Side-chain substitutions in a minibinder against a plasmid stabilization system protein

The target was a plasmid stabilization system protein from Verrucomicrobiota.

Target sequence: MKRPAIFHPEAEEEFLAAVAYYAERSPSAAERFDAEIRRLVAQIETMPRRHGPWRHGTRRARARRFPFIVIFVERPTALRIMAVAHIKQHPDYWQERLA

Starting binder sequence: KTKRERYVERLRKLLKNLFRVVKKFVPDDKEVIDAVQEAMDIVDDNPDAFNDELLAQFQKLTDAFNPVADKGDKDATKVINLMIDRIQRIMEQQ

Structure prediction before any mutation:
């Protein structure tokens, strides 16, 4: 059965903060960012293992044209979205969300 | 910080972000601006027990924004709607 992607609350906050950041500069950029993250989440739900390994047993999906990655972990009942991370952030800042 | 305190802090940030976007792109609609301001006030006034009141306020915000959405910048409208919907979803998960 297809497992849903479920956002960690802090990952969802990061996503919306990035949407707001782009919206203040260009509403069309914010829409494209949202669409790209939604596209990645759909790919994670359908083909999670096409995305390369990352830290602490997670995988990363790279956004096209935006400096963001989506960090996720595969669980028996869900794909847990642990972060929507800007590439300049410390690579481990989100790791406590795995607990 | 407790889980409740982190949730409240996160929600304040999201509401402030929504407020800035609304003021930038819907600056002349007092009803919409006031509805977002009231949402922020609800969280600040009763941080331990605001969820039901805030959800009701988000319904008022949605109702106020719908007629403006048909007349405004379509990209800005889409972004404001997605922010409203996702914040509402976060509240419903608590």
């Amino acid at each position: 059965m297809k497992r849903p992607a479920i956002f960690h609350p802090e990952a969802e906050e990061e996503f919306l903060a990035a949407v707001a950041y782009y919206a203040e500069r260009s509403p069309s950029a914010a829409e494209r960012f949202d669409a790209e993250i939604r596209r990645l989440v759909a790919q994670i739900e359908t083909m999670p293992r096409r995305h390369g390994p990352w830290r602490h047993g997670t995988r990363r999906a790279r956004a096209r044209r935006f400096p963001f990655i989506v960090i996720f972990v595969e669980r028996p009942t869900a794909l847990r979205i642990m972060a929507v991370a800007h590439i300049k952030q410390h690579p481990d800042y989100w790791q406590e969300r795995l607990a | 910080k407790t889980k409740r305190e982190r949730y409240v802090e996160r929600l304040r940030k999201l509401l402030k972000n929504l407020f800035r976007v609304v003021k930038k792109f819907v600056p002349d609609d007092k009803e919409v601006i006031d509805a977002v301001q009231e949402a922020m006030d609800i969280v600040d006034d009763n941080p331990d027990a605001f969820n039901d009141e805030l959800l009701a306020q988000f319904q008022k915000l949605t109702d106020a924004f719908n007629p403006v959405a048909d007349k405004g910048d379509k990209d800005a409208t889409k972004v404001i709607n997605l922010m409203i919907d996702r914040i509402q979803r976060i509240m419903e998960q608590q």

Every structure and outcome described here came from computational prediction, and none was measured in a laboratory.

The first candidate carried L82->I in helix 4 of the binder, where the leucine lay against target residues V19 and D34. As a variant of the starting design, it was predicted to be about as effective a binder, and it was not kept. Isoleucine retained the contact with D34 but not V19, and binder V21 lost target A20. A branched aliphatic side chain of the same size was apparently tolerated despite its shorter reach.

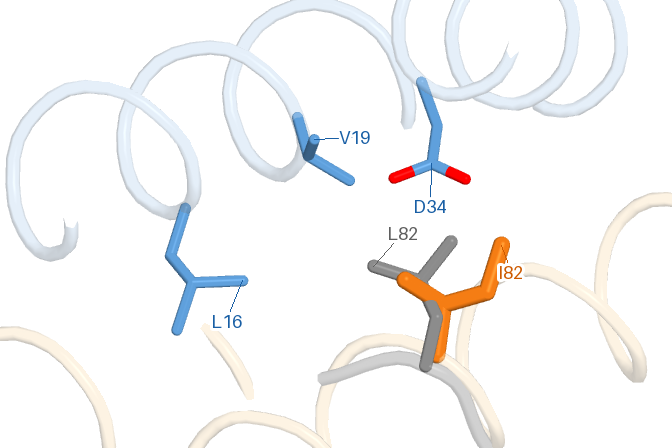
L82->I beside target L16, V19 and D34, with the old side chain in gray, the new one in orange and the target residues in blue. The close-ups each come from a single predicted structure, whose polar contacts are dashed; some don't hold up in repeat predictions, and the text doesn't count them.

The substitution L14->F changed a helix 1 leucine that rested on target E13 and L16. Predicted binding deteriorated. The phenylalanine touched the same residues, but binder L82 lost target V19, and binder R89 lost its salt bridge to target E12. The larger ring may have shifted the way helix 4 sat on the target.

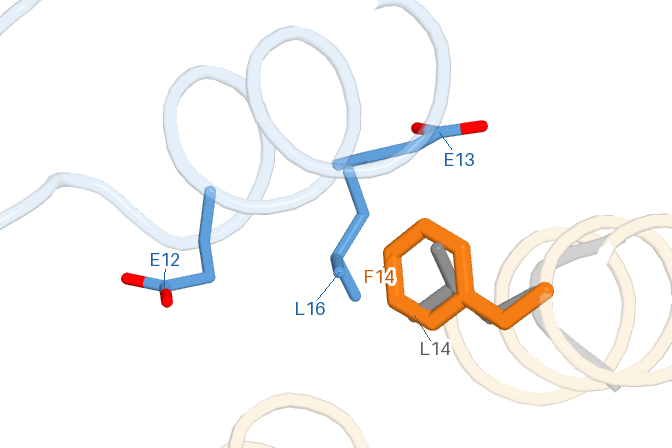
L14->F with target E12, E13 and L16.

In helix 4, R86->Y replaced an arginine that formed a salt bridge with target E12 and lay across F15 and L16, close to the like charge of target R38. Following this substitution, the modelled complex showed severely impaired binding. The binder could no longer be placed reliably, so the tyrosine's contacts were unknown. Arginine probably suited the site because its long stem could cover nonpolar residues while its charged tip paired with glutamate, a combination tyrosine cannot offer.

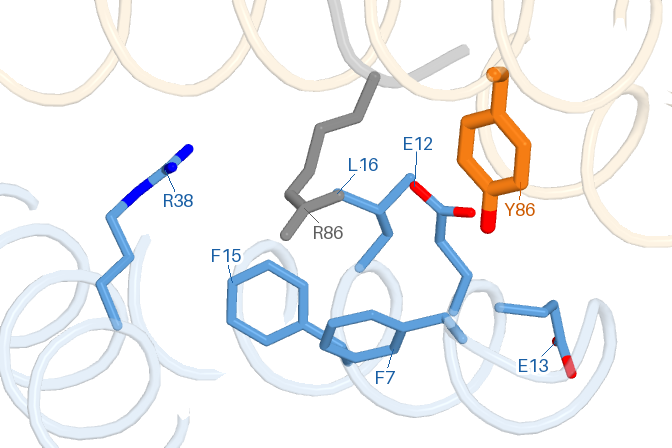
R86->Y laid onto the earlier design's pose, among target F7, E12, E13, F15, L16 and R38.

The next candidate, M83->Q, altered a helix 4 methionine in contact with target A20. The predicted outcome for engagement of the target was a large loss. Again no dependable arrangement of the complex emerged. Glutamine is close to methionine in length, so the likely difficulty was a polar amide in nonpolar surroundings.

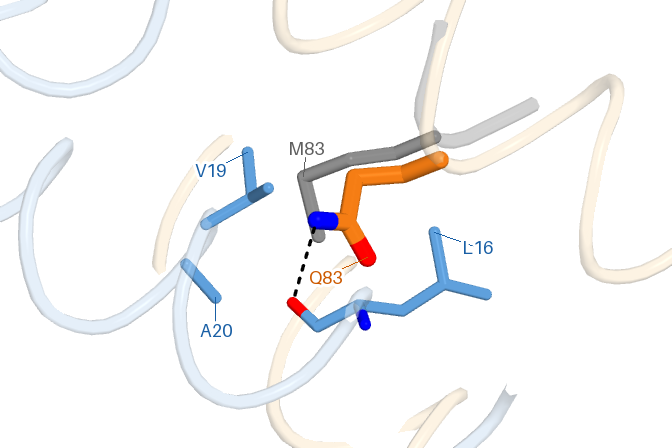
M83->Q near target L16, V19 and A20.

In helix 1, R10->T shortened a side chain that leaned on target P9 and E13. This variant was predicted to be a much stronger binder than the starting design, and it became the best design so far. Threonine kept those contacts, while binder R6 gained a salt bridge to target E96, though near the positive R97, and binder K13 met target E13. Farther along, binder V21 and V79 lost target A23 and A30, respectively, and binder K78 lost its salt bridge to target E31. The compact residue plausibly let the start of helix 1 settle more closely against the target.

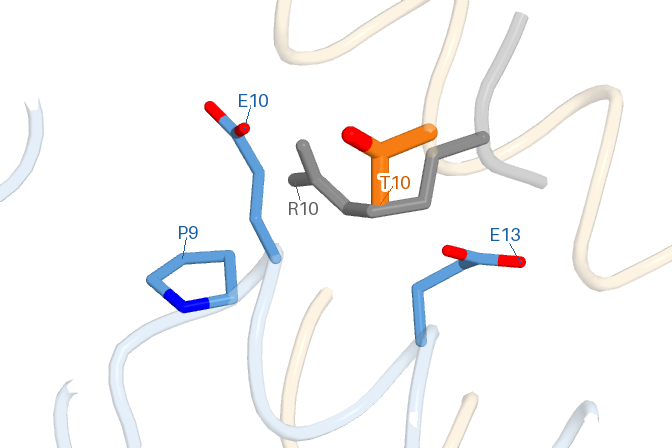
R10->T with target P9, E10 and E13.

On that background, T10->S + K74->R changed both the threonine against target P9 and E13 and a helix 4 lysine that only grazed target E31. Computed binding deteriorated, and the pair was dropped. Serine made only faint contact with target P9, E10 and E13, and R74 stayed as peripheral as the lysine. Binder V79 and L82 also lost target A23 and F15, respectively. Removal of the threonine methyl group was a plausible cause, although the two substitutions were not tested separately.

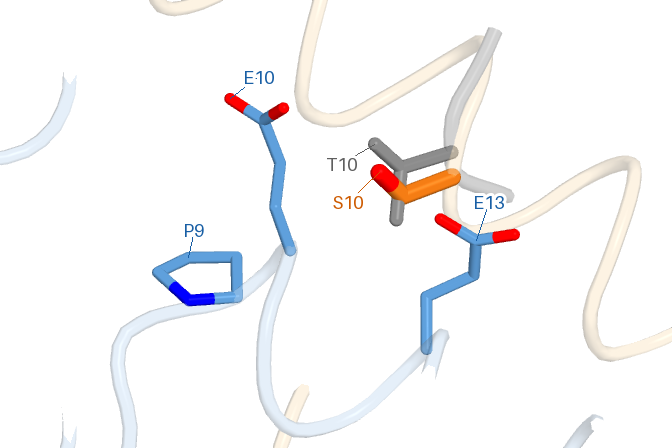
T10->S with target P9, E10 and E13.

The substitution N17->S fell in helix 1, where the asparagine sat against target A20. Afterwards the complex showed greatly impaired binding in the prediction. Serine merely brushed target A17 and A20, and binder L82 lost target F15. Because alanine projects so little from a helix, the binder probably had to supply the length needed to close this gap.

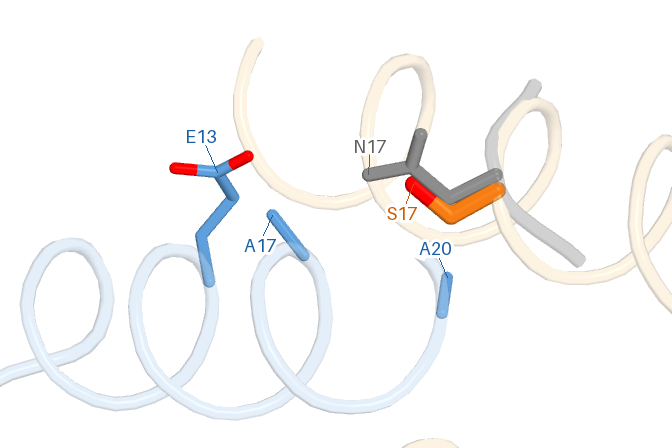
N17->S opposite target E13, A17 and A20.

With V79->A, a helix 4 valine that touched target A23 was trimmed to a methyl group. The expected result for target engagement was a large loss. Alanine scarcely reached target A23 and A30, and contacts changed across the interface. Among them, binder R6 lost its salt bridge to target E96, while binder K13 gained one to target E13. The valine's bulk seemed to help seat the binder on this alanine-rich surface.

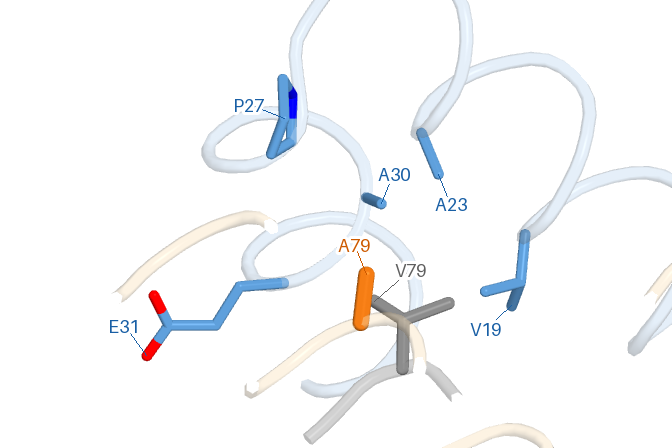
V79->A among target V19, A23, P27, A30 and E31.

The candidate P67->A + K78->R combined a change in helix 3, where the proline had no consistent target contact, with one in helix 4, where the lysine lay against target E31. It was predicted to be a stronger binder than the best design so far, and both substitutions were carried forward alongside T10. A67 remained off the interface, whereas R78 kept the contact with E31 and added a salt bridge to it. Arginine's reach may have favored that pairing, and alanine may have steadied helix 3, but neither could be given the credit alone.

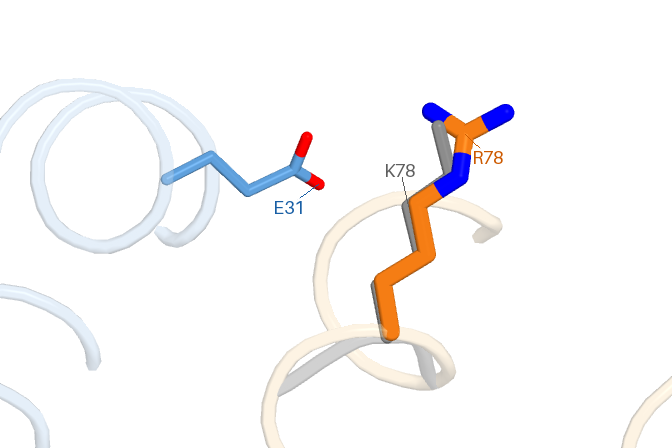
K78->R beside target E31.

Next, K74->H replaced the helix 4 lysine at the fringe of target E31. Predicted binding remained comparable, and the lysine was retained. Histidine made no persistent contact with the target, which suggested that this position contributed little to the interface.

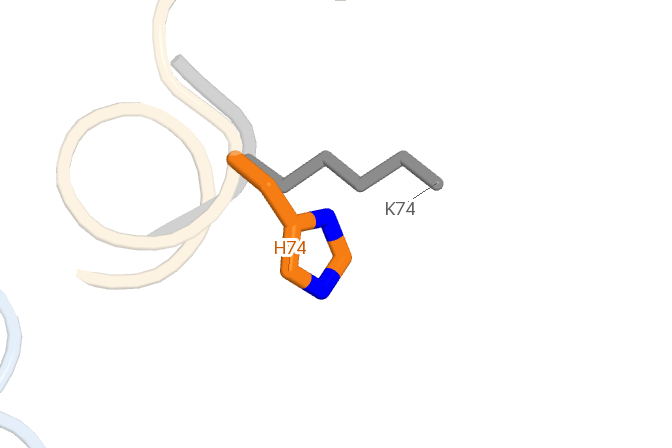
K74->H, with no target residue close enough to be drawn.

In K13->L + A76->V, the helix 1 lysine had rested on target E13 and the helix 4 alanine on target P27. Following these substitutions, the modelled complex showed essentially unchanged binding, and neither was adopted. Each new side chain kept its predecessor's partner. Binder F25 gained contact with target E24, but binder K24 lost its hydrogen bond to that residue's backbone, and binder D75 drew away from the like-charged target E31. These gains and losses may have offset one another.

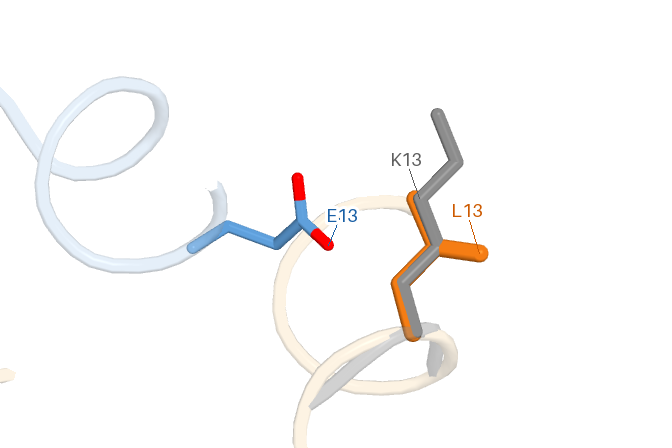
K13->L beside target E13.

The substitution L82->F put an aromatic ring in place of the helix 4 leucine that met target V19 and D34. The computed outcome for engagement was a large loss. Phenylalanine kept those neighbors and added target F15 and L16, yet binder R6 lost a salt bridge to target E10, binder T10 lost target P9, and binder D75 lost target E31. The ring probably acted as a wedge, making local contacts at the expense of the fit elsewhere.

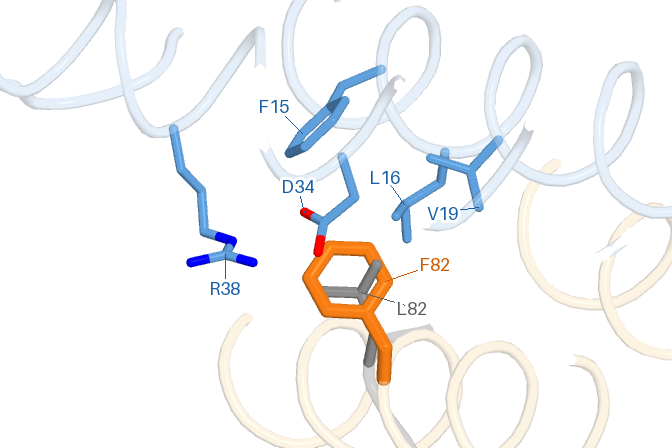
L82->F among target F15, L16, V19, D34 and R38.

Near the end of helix 4, I90->L exchanged an isoleucine touching target E12 for its isomer. The variant was predicted to be a stronger binder and became the best design so far. Leucine lay against target P9 instead. Moving the branch point outward likely gave this nonpolar side chain a better-matched partner in the proline ring, and leucine's greater preference for helices may also have helped.

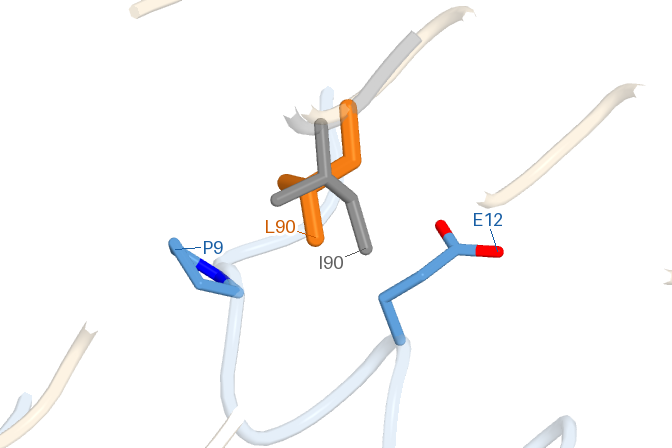
I90->L with target P9 and E12.

The candidate L82->M offered an unbranched chain where the binder's leucine contacted target V19 and D34. Modelled binding deteriorated. Methionine kept those contacts and reached target L16, while binder M83 gained target V19 and binder I87 gained target L16. Binder R86, however, came near the like charge of target R38. That repulsion, or the cost of ordering a flexible side chain, may have outweighed the added packing.

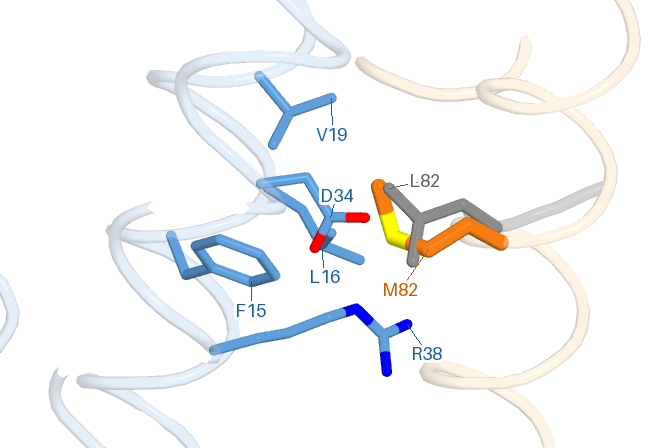
L82->M among target F15, L16, V19, D34 and R38.

Both substitutions in K13->P + F25->V lay in helix 1, where the lysine touched target E13 and the phenylalanine covered target A23 and P27. With them, the complex was predicted to show severely impaired binding. Proline still met E13, but valine only skimmed P27. Binder R6 lost its salt bridge to target E10, and binder K24 lost its hydrogen bond to the backbone of target E24. A proline within the helix, the removal of a broad ring, or both could have been responsible.

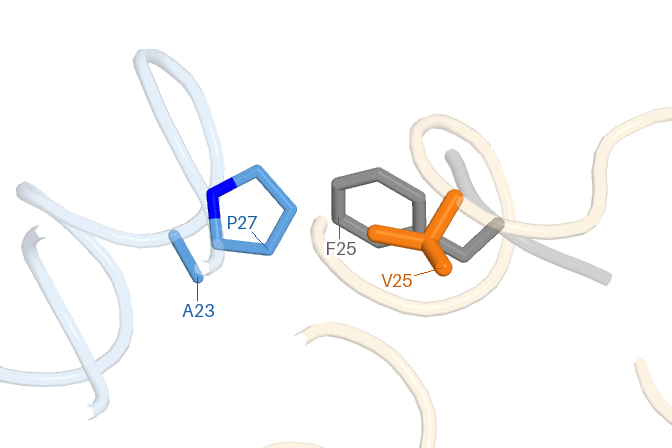
F25->V opposite target A23 and P27.

The substitution R4->N altered an arginine near the start of helix 1 that had no lasting contact with the target. The predicted effect on engagement was a large loss. Asparagine made no lasting contact either. Elsewhere, binder K13 formed a salt bridge with target E13, binder M83 met target V19, and binder R86 approached target R38. These contacts did not explain the size of the loss.

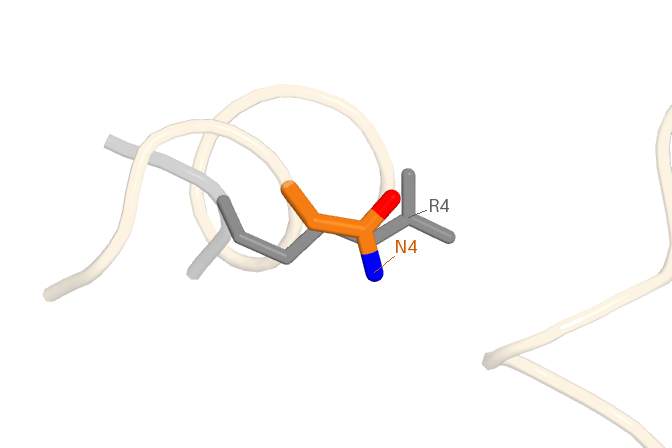
R4->N, with no target residue near enough to be shown.

With K13->W, the helix 1 lysine lying against target E13 gave way to tryptophan. This variant was predicted to be a far weaker binder than the best design so far. Its position on the target was too uncertain for contacts to be assigned. Since leucine had been tolerated here in a paired substitution, the bulk of the indole was a likelier cause than the missing charge.

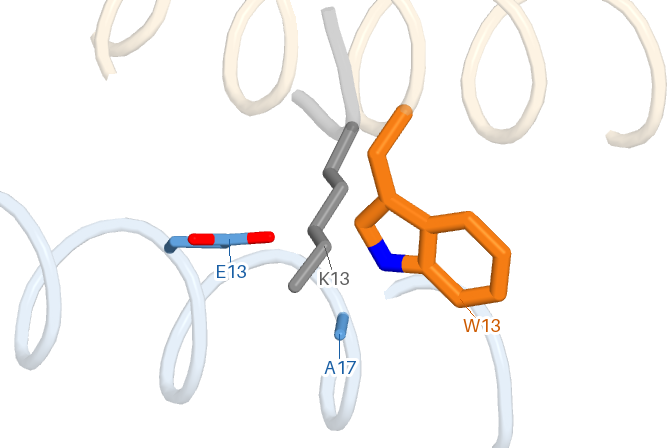
K13->W near target E13 and A17.

The substitution R6->K changed a helix 1 arginine that formed salt bridges with target E10 and E96. Predicted binding remained comparable, and the arginine stayed. Lysine paired with E96 alone, and binder I87 gained contact with target L16. A positive charge able to reach E96 appeared to be sufficient.

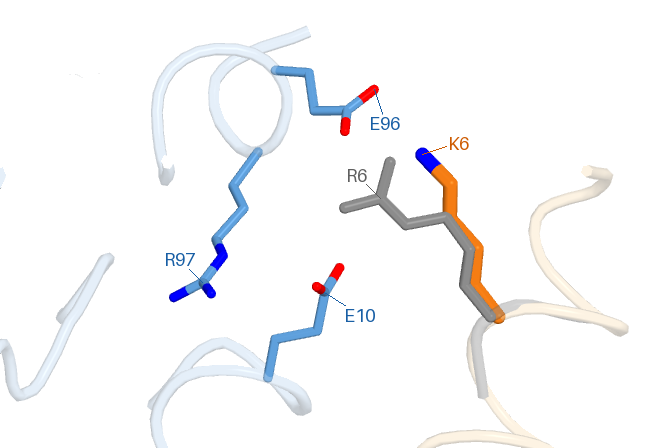
R6->K with target E10, E96 and R97.

The best design overall carried R10->T + P67->A + K78->R + I90->L. It was predicted to bind far better than the starting design, and its interface was modelled with confidence.

Final binder sequence: KTKRERYVETLRKLLKNLFRVVKKFVPDDKEVIDAVQEAMDIVDDNPDAFNDELLAQFQKLTDAFNAVADKGDKDATRVINLMIDRIQRLMEQQ

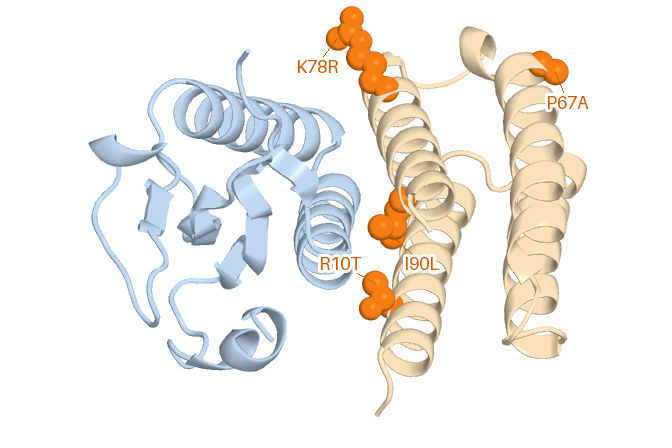
The whole final complex, with the target in pale blue, the binder in pale orange and the side chains that differ from the start as orange spheres.

Against this target, the predictions favored a binder that laid helices 1 and 4 along a helical surface of nonpolar residues and glutamates. Positive side chains answered the glutamates: binder R6 paired with target E10 and E96, R20 with target E24, R78 with target E31, and R86 with target E12. Lysine served about as well at binder position 6, whereas tyrosine at 86 was strongly disfavored. Around target P9, the preferred binder residues were a compact threonine at 10 and leucine at 90.

Across the nonpolar stretch from target L16 to A30, the predictions favored closely matched sizes. On the binder, that meant leucine at 14, leucine or isoleucine at 82, the reach of asparagine at 17, the bulk of valine at 79 and nonpolar methionine at 83, with F25 covering target A23 and P27 and K24 hydrogen bonding to the backbone of target E24. They disfavored aromatic rings at binder positions 13, 14 and 82, methionine at 82, smaller residues at 17 and 79, glutamine at 83, and proline at 13 combined with valine at 25. They also favored keeping binder R4, although it lay outside the interface. Added contacts alone were a poor guide to predicted binding, and a side chain had to be judged by its effect on the whole fit.